The starting design was a helical minibinder of 94 residues, set against the largely helical UPF0291 protein EUBELI_00985 from Lachnospira eligens. All structures and binding outcomes here were predictions, unsupported by any affinity measurement.

Target sequence: MVTEKTLERINELYHKSKAEGLTDAELAEQKQLRADYVKAFRENLRGQLESIKIKNPDGSLIDVKARHDEKMKRLAEEQAEKGN

Starting sequence: QKAEARAFARALYRIIKRLFKLLKTFLSIVKPWAKSKKLKRKIEEAQKVADKLEKIHKAQEKKPKPEILKQLAVGVAELMEKYPSVFRFEDDDD

The predicted pose of the binder on its target:
Amino acid sequence: MVTEKTLERINELYHKSKAEGLTDAELAEQKQLRADYVKAFRENLRGQLESIKIKNPDGSLIDVKARHDEKMKRLAEEQAEKGN
Amino acid sequence: QKAEARAFARALYRIIKRLFKLLKTFLSIVKPWAKSKKLKRKIEEAQKVADKLEKIHKAQEKKPKPEILKQLAVGVAELMEKYPSVFRFEDDDD
């Protein structure tokens, strides 16, 4: 979950990197926090799109939830295959 | 009947407004993180498309039409699919 403190820390690390550089631990923290932010954005945006049934110009419907469900099913199949 | 239809259109207008705020904020935040010129250029392209779609959304403020607003949501989804490296933030490794 991304909070105001998460964005504050991301900004702090960005400015520190420009001024004096980051330690290896700070680089790892920056990479993780940025990944967390990107993931949270995608999940938030997709969730909002899924609440909307979208009709294509040709009259067909885009079901954003169905696209996501198919992707998660494929990912789960890949994880099961790897975990064996 | 008319009051309910207007309320639905207004609510959809506000949902789409929040989508654009999320999208534009994301792009502005991640753009300075990009090290490669390729990713930075793709972020800038995505920003131009988002700005164009947002102009269409703003034109719906006074009399929002659900059909157009739904197509704007499709446009946002299509934008994300067109630039996967932007929205997954897949910068170049060396």

Helix 1 supplied most of the interface. Its Leu12 and Ile15 met target Ile52, Leu19 lay against target Leu45, Gln48 and Leu49, and Phe26 against target Tyr37, Val38 and Phe41. Farther along, Trp33 engaged target Ile10, Arg34 and Tyr37. Val76 and Met80 in helix 3 covered target Leu45, while Phe87 in helix 4 met target Phe41.

## Trial 1

The helix 3 replacements V76L and E81D were predicted to strengthen binding. The longer Leu76 reached target Leu49 instead of Leu45, and Asp81 formed a salt bridge with target Arg46, where glutamate had lacked a stable partner. The pose shifted, bringing binder Met80 against target Arg42 and Arg46. Either replacement could have helped, and both entered the incumbent, the best design so far.

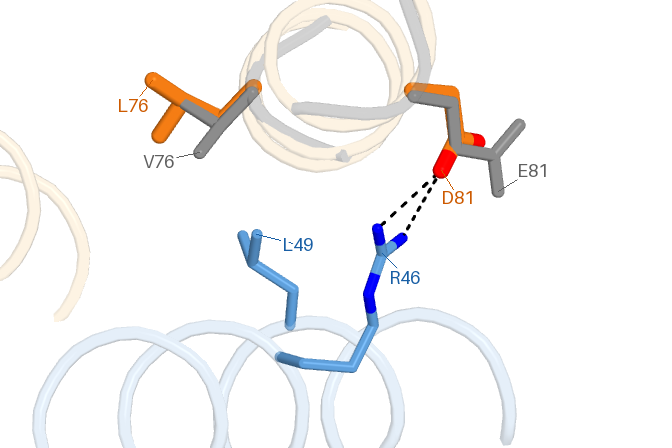
E81D and V76L beside target Arg46 and Leu49, with old side chains gray, new ones orange and target residues blue. In every panel, a dashed line is a polar contact in that particular model; only those that persist from model to model count as bonds in the text.

## Trial 2

Together, F8I and W33Y in helix 1 were computed to be strongly unfavorable. Binder Phe8 had touched target Val64, and Trp33 had spanned target Ile10, Arg34 and Tyr37. The variant could not be placed reliably, so losing the broad indole ring was only a possible cause.

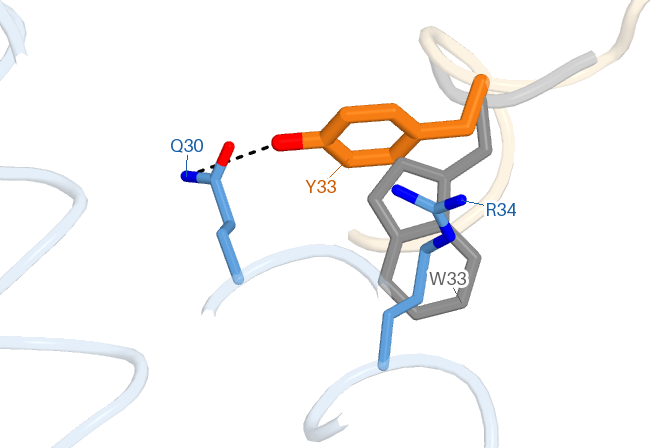
W33Y near target Gln30 and Arg34.

## Trial 3

V30M and A77V were predicted to weaken binding greatly. Met30 in helix 1 added target Arg34 to its Tyr37 contact, and Val77 in helix 3 met target Leu49 and Val64. However, binder Trp33 lost target Tyr37, and binder Leu76 lost target Leu49. The added bulk may have displaced better packing.

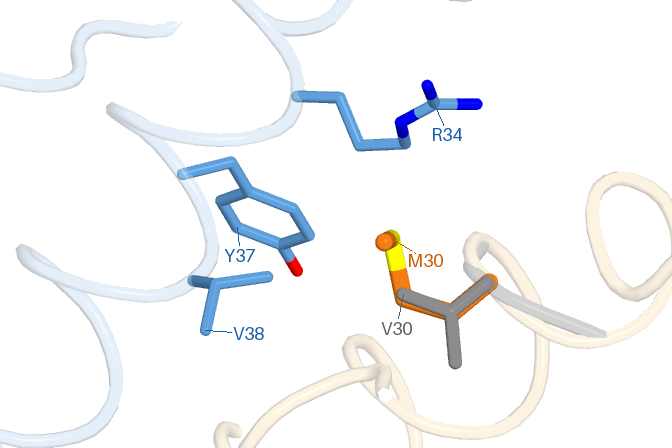
V30M beside target Arg34, Tyr37 and Val38.

## Trial 4

For L12Y with W33E, the computed effect was highly unfavorable. The binder adopted a different pose, with position 12 leaving target Ile52 for Ile54 and Leu61. Binder Glu33 held no lasting contact, suggesting that a carboxylate could not replace tryptophan's nonpolar surface.

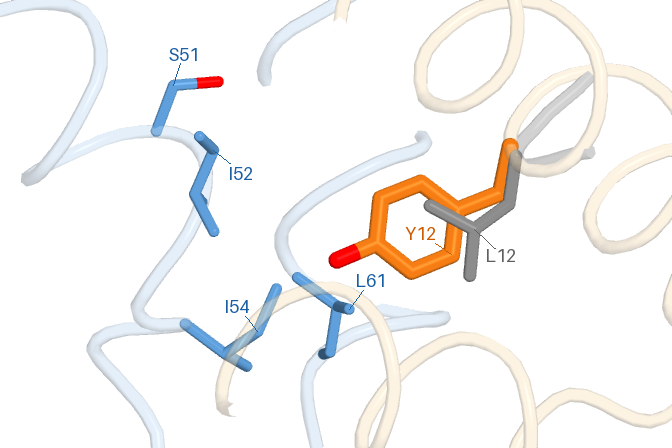
L12Y among target Ser51, Ile52, Ile54 and Leu61.

## Trial 5

Combining L19S, W33I and R88E was predicted to weaken binding severely. No dependable pose emerged. Binder Glu88 might have relieved repulsion from target Arg42, but serine and isoleucine removed much of the hydrophobic surface that helix 1 had presented around target Leu45 and Tyr37.

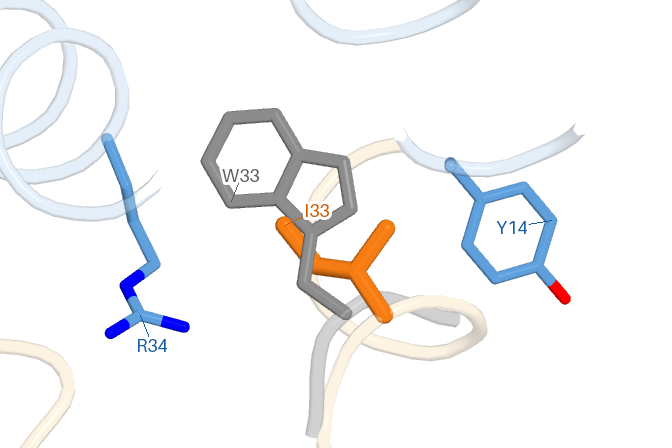
W33I near target Tyr14 and Arg34.

## Trial 6

I29L, K70L and L76W were jointly computed to be very unfavorable. Binder Leu29 kept target Tyr37 but lost Leu7. In helix 3, Leu70 gained target Ile54 and Ile62, while Trp76 covered target Leu45 and Leu49. Binder Leu19 meanwhile lost target Gln48 and Leu49, perhaps crowded out by the tryptophan.

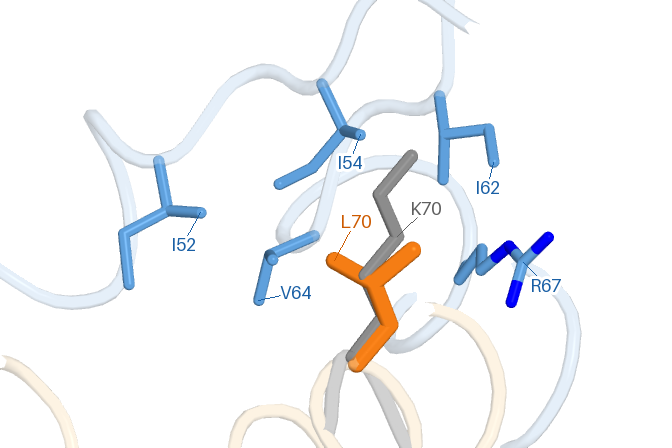
K70L with target Ile52, Ile54, Ile62, Val64 and Arg67.

## Trial 7

The pair F8S and I29V was predicted to weaken binding. Binder Ser8 gave up target Val64, whereas Val29 retained target Leu7 and Tyr37. Helix 3 lost some packing against target Leu49 and Arg46, so shrinking the helix 1 side chains may have unsettled the wider interface.

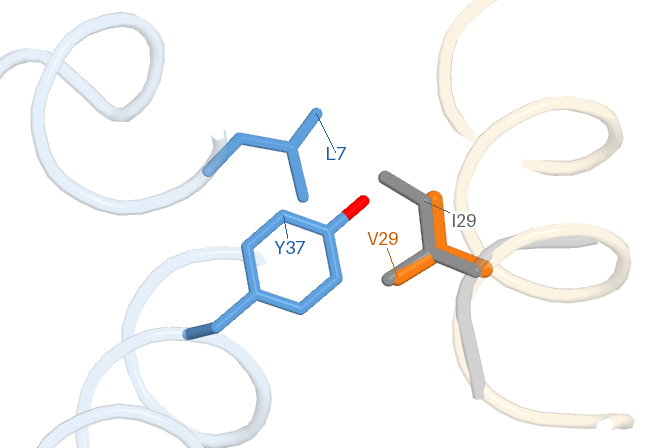
I29V beside target Leu7 and Tyr37.

## Trial 8

Enlarging two helix 1 residues through L23Y and F26W was computed to be sharply unfavorable. Binder position 23 moved from target Phe41 to Leu45, and Trp26 lost target Tyr37. Binder Leu12, Leu19 and Leu76 also lost contacts, as though this hydrophobic patch had little room for larger rings.

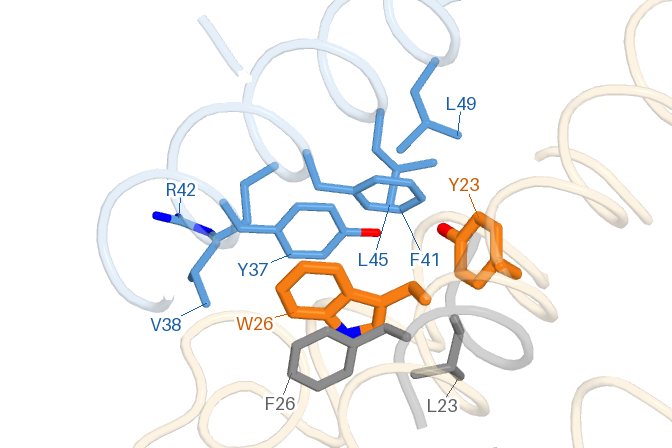
F26W and L23Y with target Tyr37, Val38, Phe41 and Leu45.

## Trial 9

F8L and L22S left predicted binding essentially unchanged. Binder Leu8 lost target Val64 and only grazed Lys55, while Ser22, like the leucine before it, merely brushed target Phe41. Both positions appeared peripheral, although new contacts with target Met72 may have offset a loss. The incumbent stood.

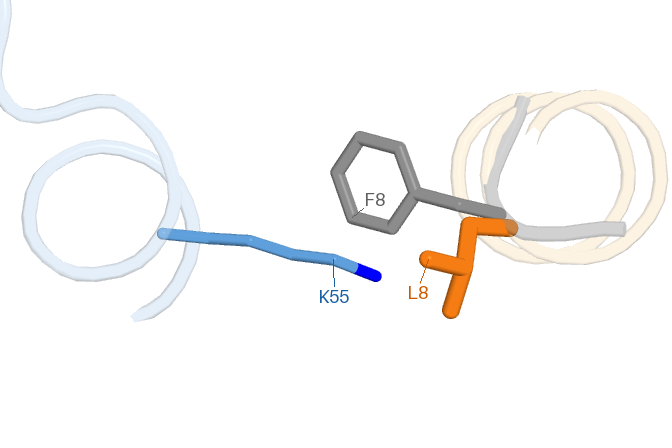
F8L near target Lys55.

## Trial 10

With F8I and I15H, the computed effect was about neutral. Binder Ile8 had no regular partner, and His15 exchanged packing against target Ile52 for a hydrogen bond to target Gln48. The polar contact may have balanced the hydrophobic loss. Neither replacement was kept.

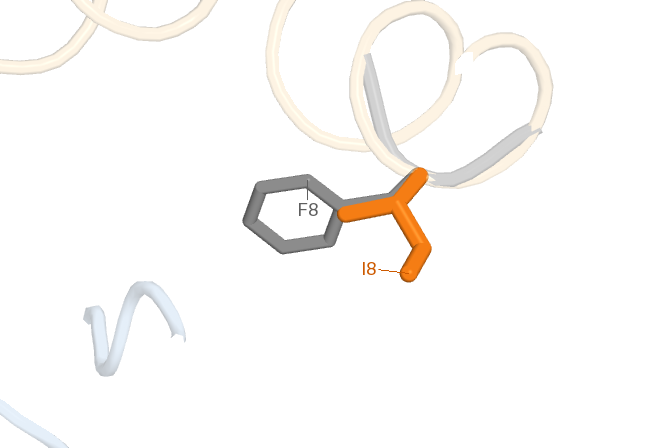
F8I, with no target residue near enough to draw.

## Trial 11

R18Q, T25K and R88E were predicted to weaken binding. In helix 1, position 18 remained unengaged and Lys25 lost a glancing contact with target Tyr37. Glu88 in helix 4 still lay against target Arg42 but was close to target Glu77, so charge reversal may have traded one repulsion for another.

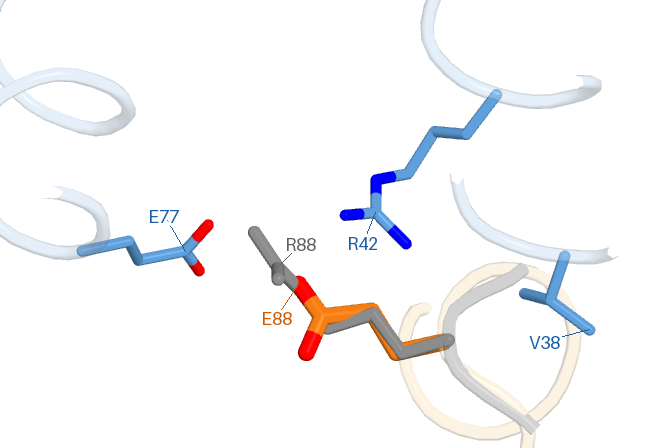
R88E with target Val38, Arg42 and Glu77.

## Trial 12

Q1S together with L22A was computed to be slightly favorable. The binder's first residue stayed free of stable contacts, and Ala22 only skimmed target Phe41, so local contacts did not explain the gain. A shift that brought binder Phe87 against target Arg42 may have contributed. This variant became the incumbent.

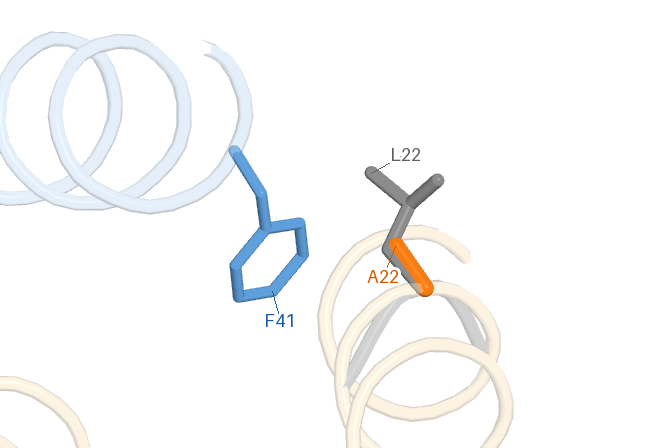
L22A near target Phe41.

## Trial 13

The replacements I16L, K70A and A77L were predicted to strengthen binding. Where alanine had scarcely reached the target, binder Leu77 nestled among target Arg46, Leu49, Glu50 and His68. Binder position 70 moved from target Ile54 to Ile62, and Leu16 lightly touched target Leu49 and Ile52. Leucine's reach plausibly suited position 77 better than the short, β-branched valine of trial 3, though neither was tested alone. All three were carried forward.

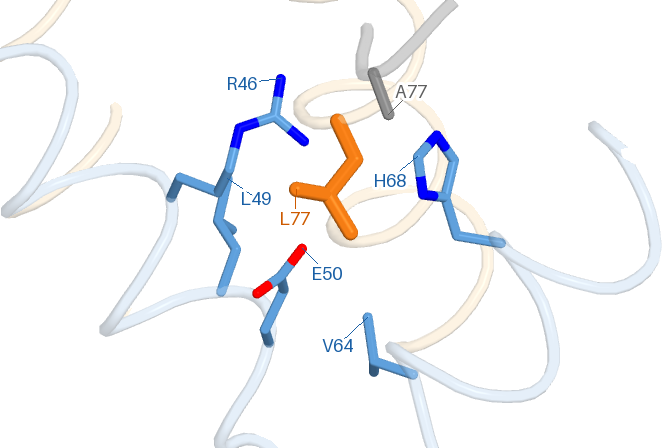
A77L among target Arg46, Leu49, Glu50, Val64 and His68.

## Trial 14

F8I and P32G made little difference to predicted binding. Binder Ile8 kept target Ile54 and exchanged Lys53 for Pro57, while Gly32 lost proline's contact with target Tyr14. A new hydrogen bond from binder Arg18 to target Gln48 may have compensated. The incumbent was retained.

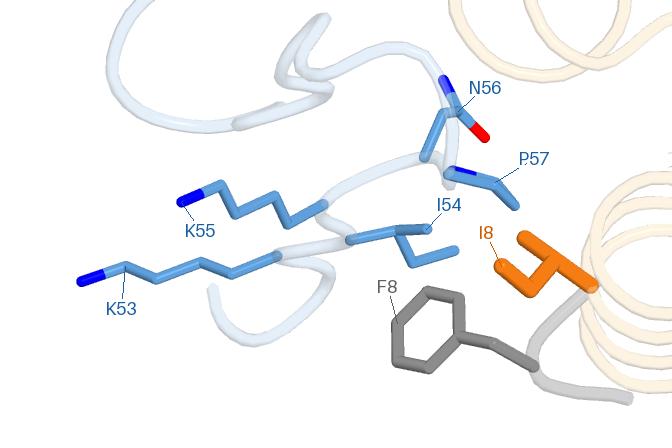
F8I beside target Lys53 through Pro57.

## Trial 15

K65N and V86I were computed to be roughly neutral and were not adopted. Binder loop position 65 made no sustained contact in either form, and Ile86 in helix 4 only grazed target Val38, consistent with both lying outside the main interface.

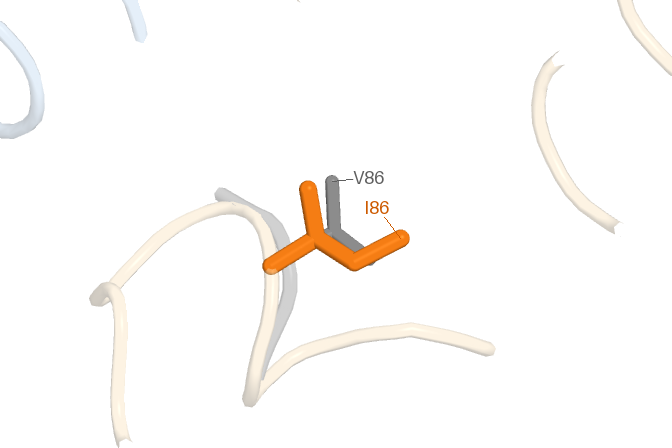
V86I, with no target residue within drawing distance.

## Trial 16

Introducing L23M and V30M left predicted binding much as it was, and the incumbent remained. Flexible, nonpolar Met23 preserved the binder's contact with target Phe41, while binder Met30 found no consistent partner. Its tolerance here suggested that the loss in trial 3 depended on Val77 or on the earlier background.

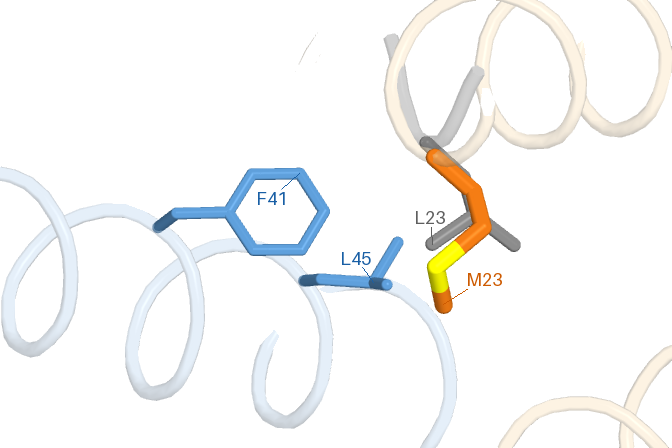
L23M beside target Phe41 and Leu45.

## The best design and the target's preferences

The best design came from trial 13 and carried Q1S, I16L, L22A, K70A, V76L, A77L and E81D. It was predicted to bind far more strongly than the start, through a confidently modelled interface.

Final sequence: SKAEARAFARALYRILKRLFKALKTFLSIVKPWAKSKKLKRKIEEAQKVADKLEKIHKAQEKKPKPEILAQLAVGLLELMDKYPSVFRFEDDDD

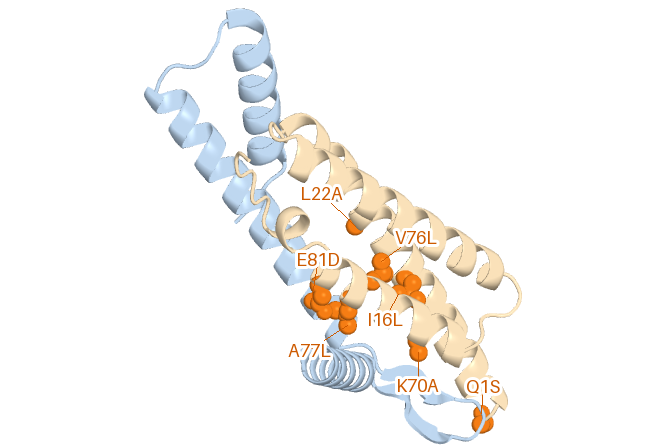
The final complex, with the target pale blue, the binder pale orange and side chains that differ from the start as orange spheres.

The predictions favored a hydrophobic stripe along binder helix 1: Leu12 against target Ile52 and Ile54, Leu19 against target Leu45 and Leu49, leucine or methionine at 23 and Phe26 around target Phe41, and Trp33 among target Ile10, Tyr14, Arg34 and Tyr37. On helix 3 they favored leucines at 76 and 77 around target Leu49, with Met80 over target Leu45. Acidic residues complemented this packing, with binder Asp81, Glu67 and Glu78 pairing with target Arg46, Arg67 and Lys71, respectively. Binder position 8 tolerated leucine or isoleucine, and position 22 accepted small side chains.

Because replacements always came in groups, individual costs remained inferences. Within that limit, the predictions disfavored binders that replaced Trp33, put serine at 19 or glutamate at 88, or introduced larger aromatic rings at 12, 23, 26 or 76. New contacts tended to be favorable only when the existing hydrophobic packing largely survived.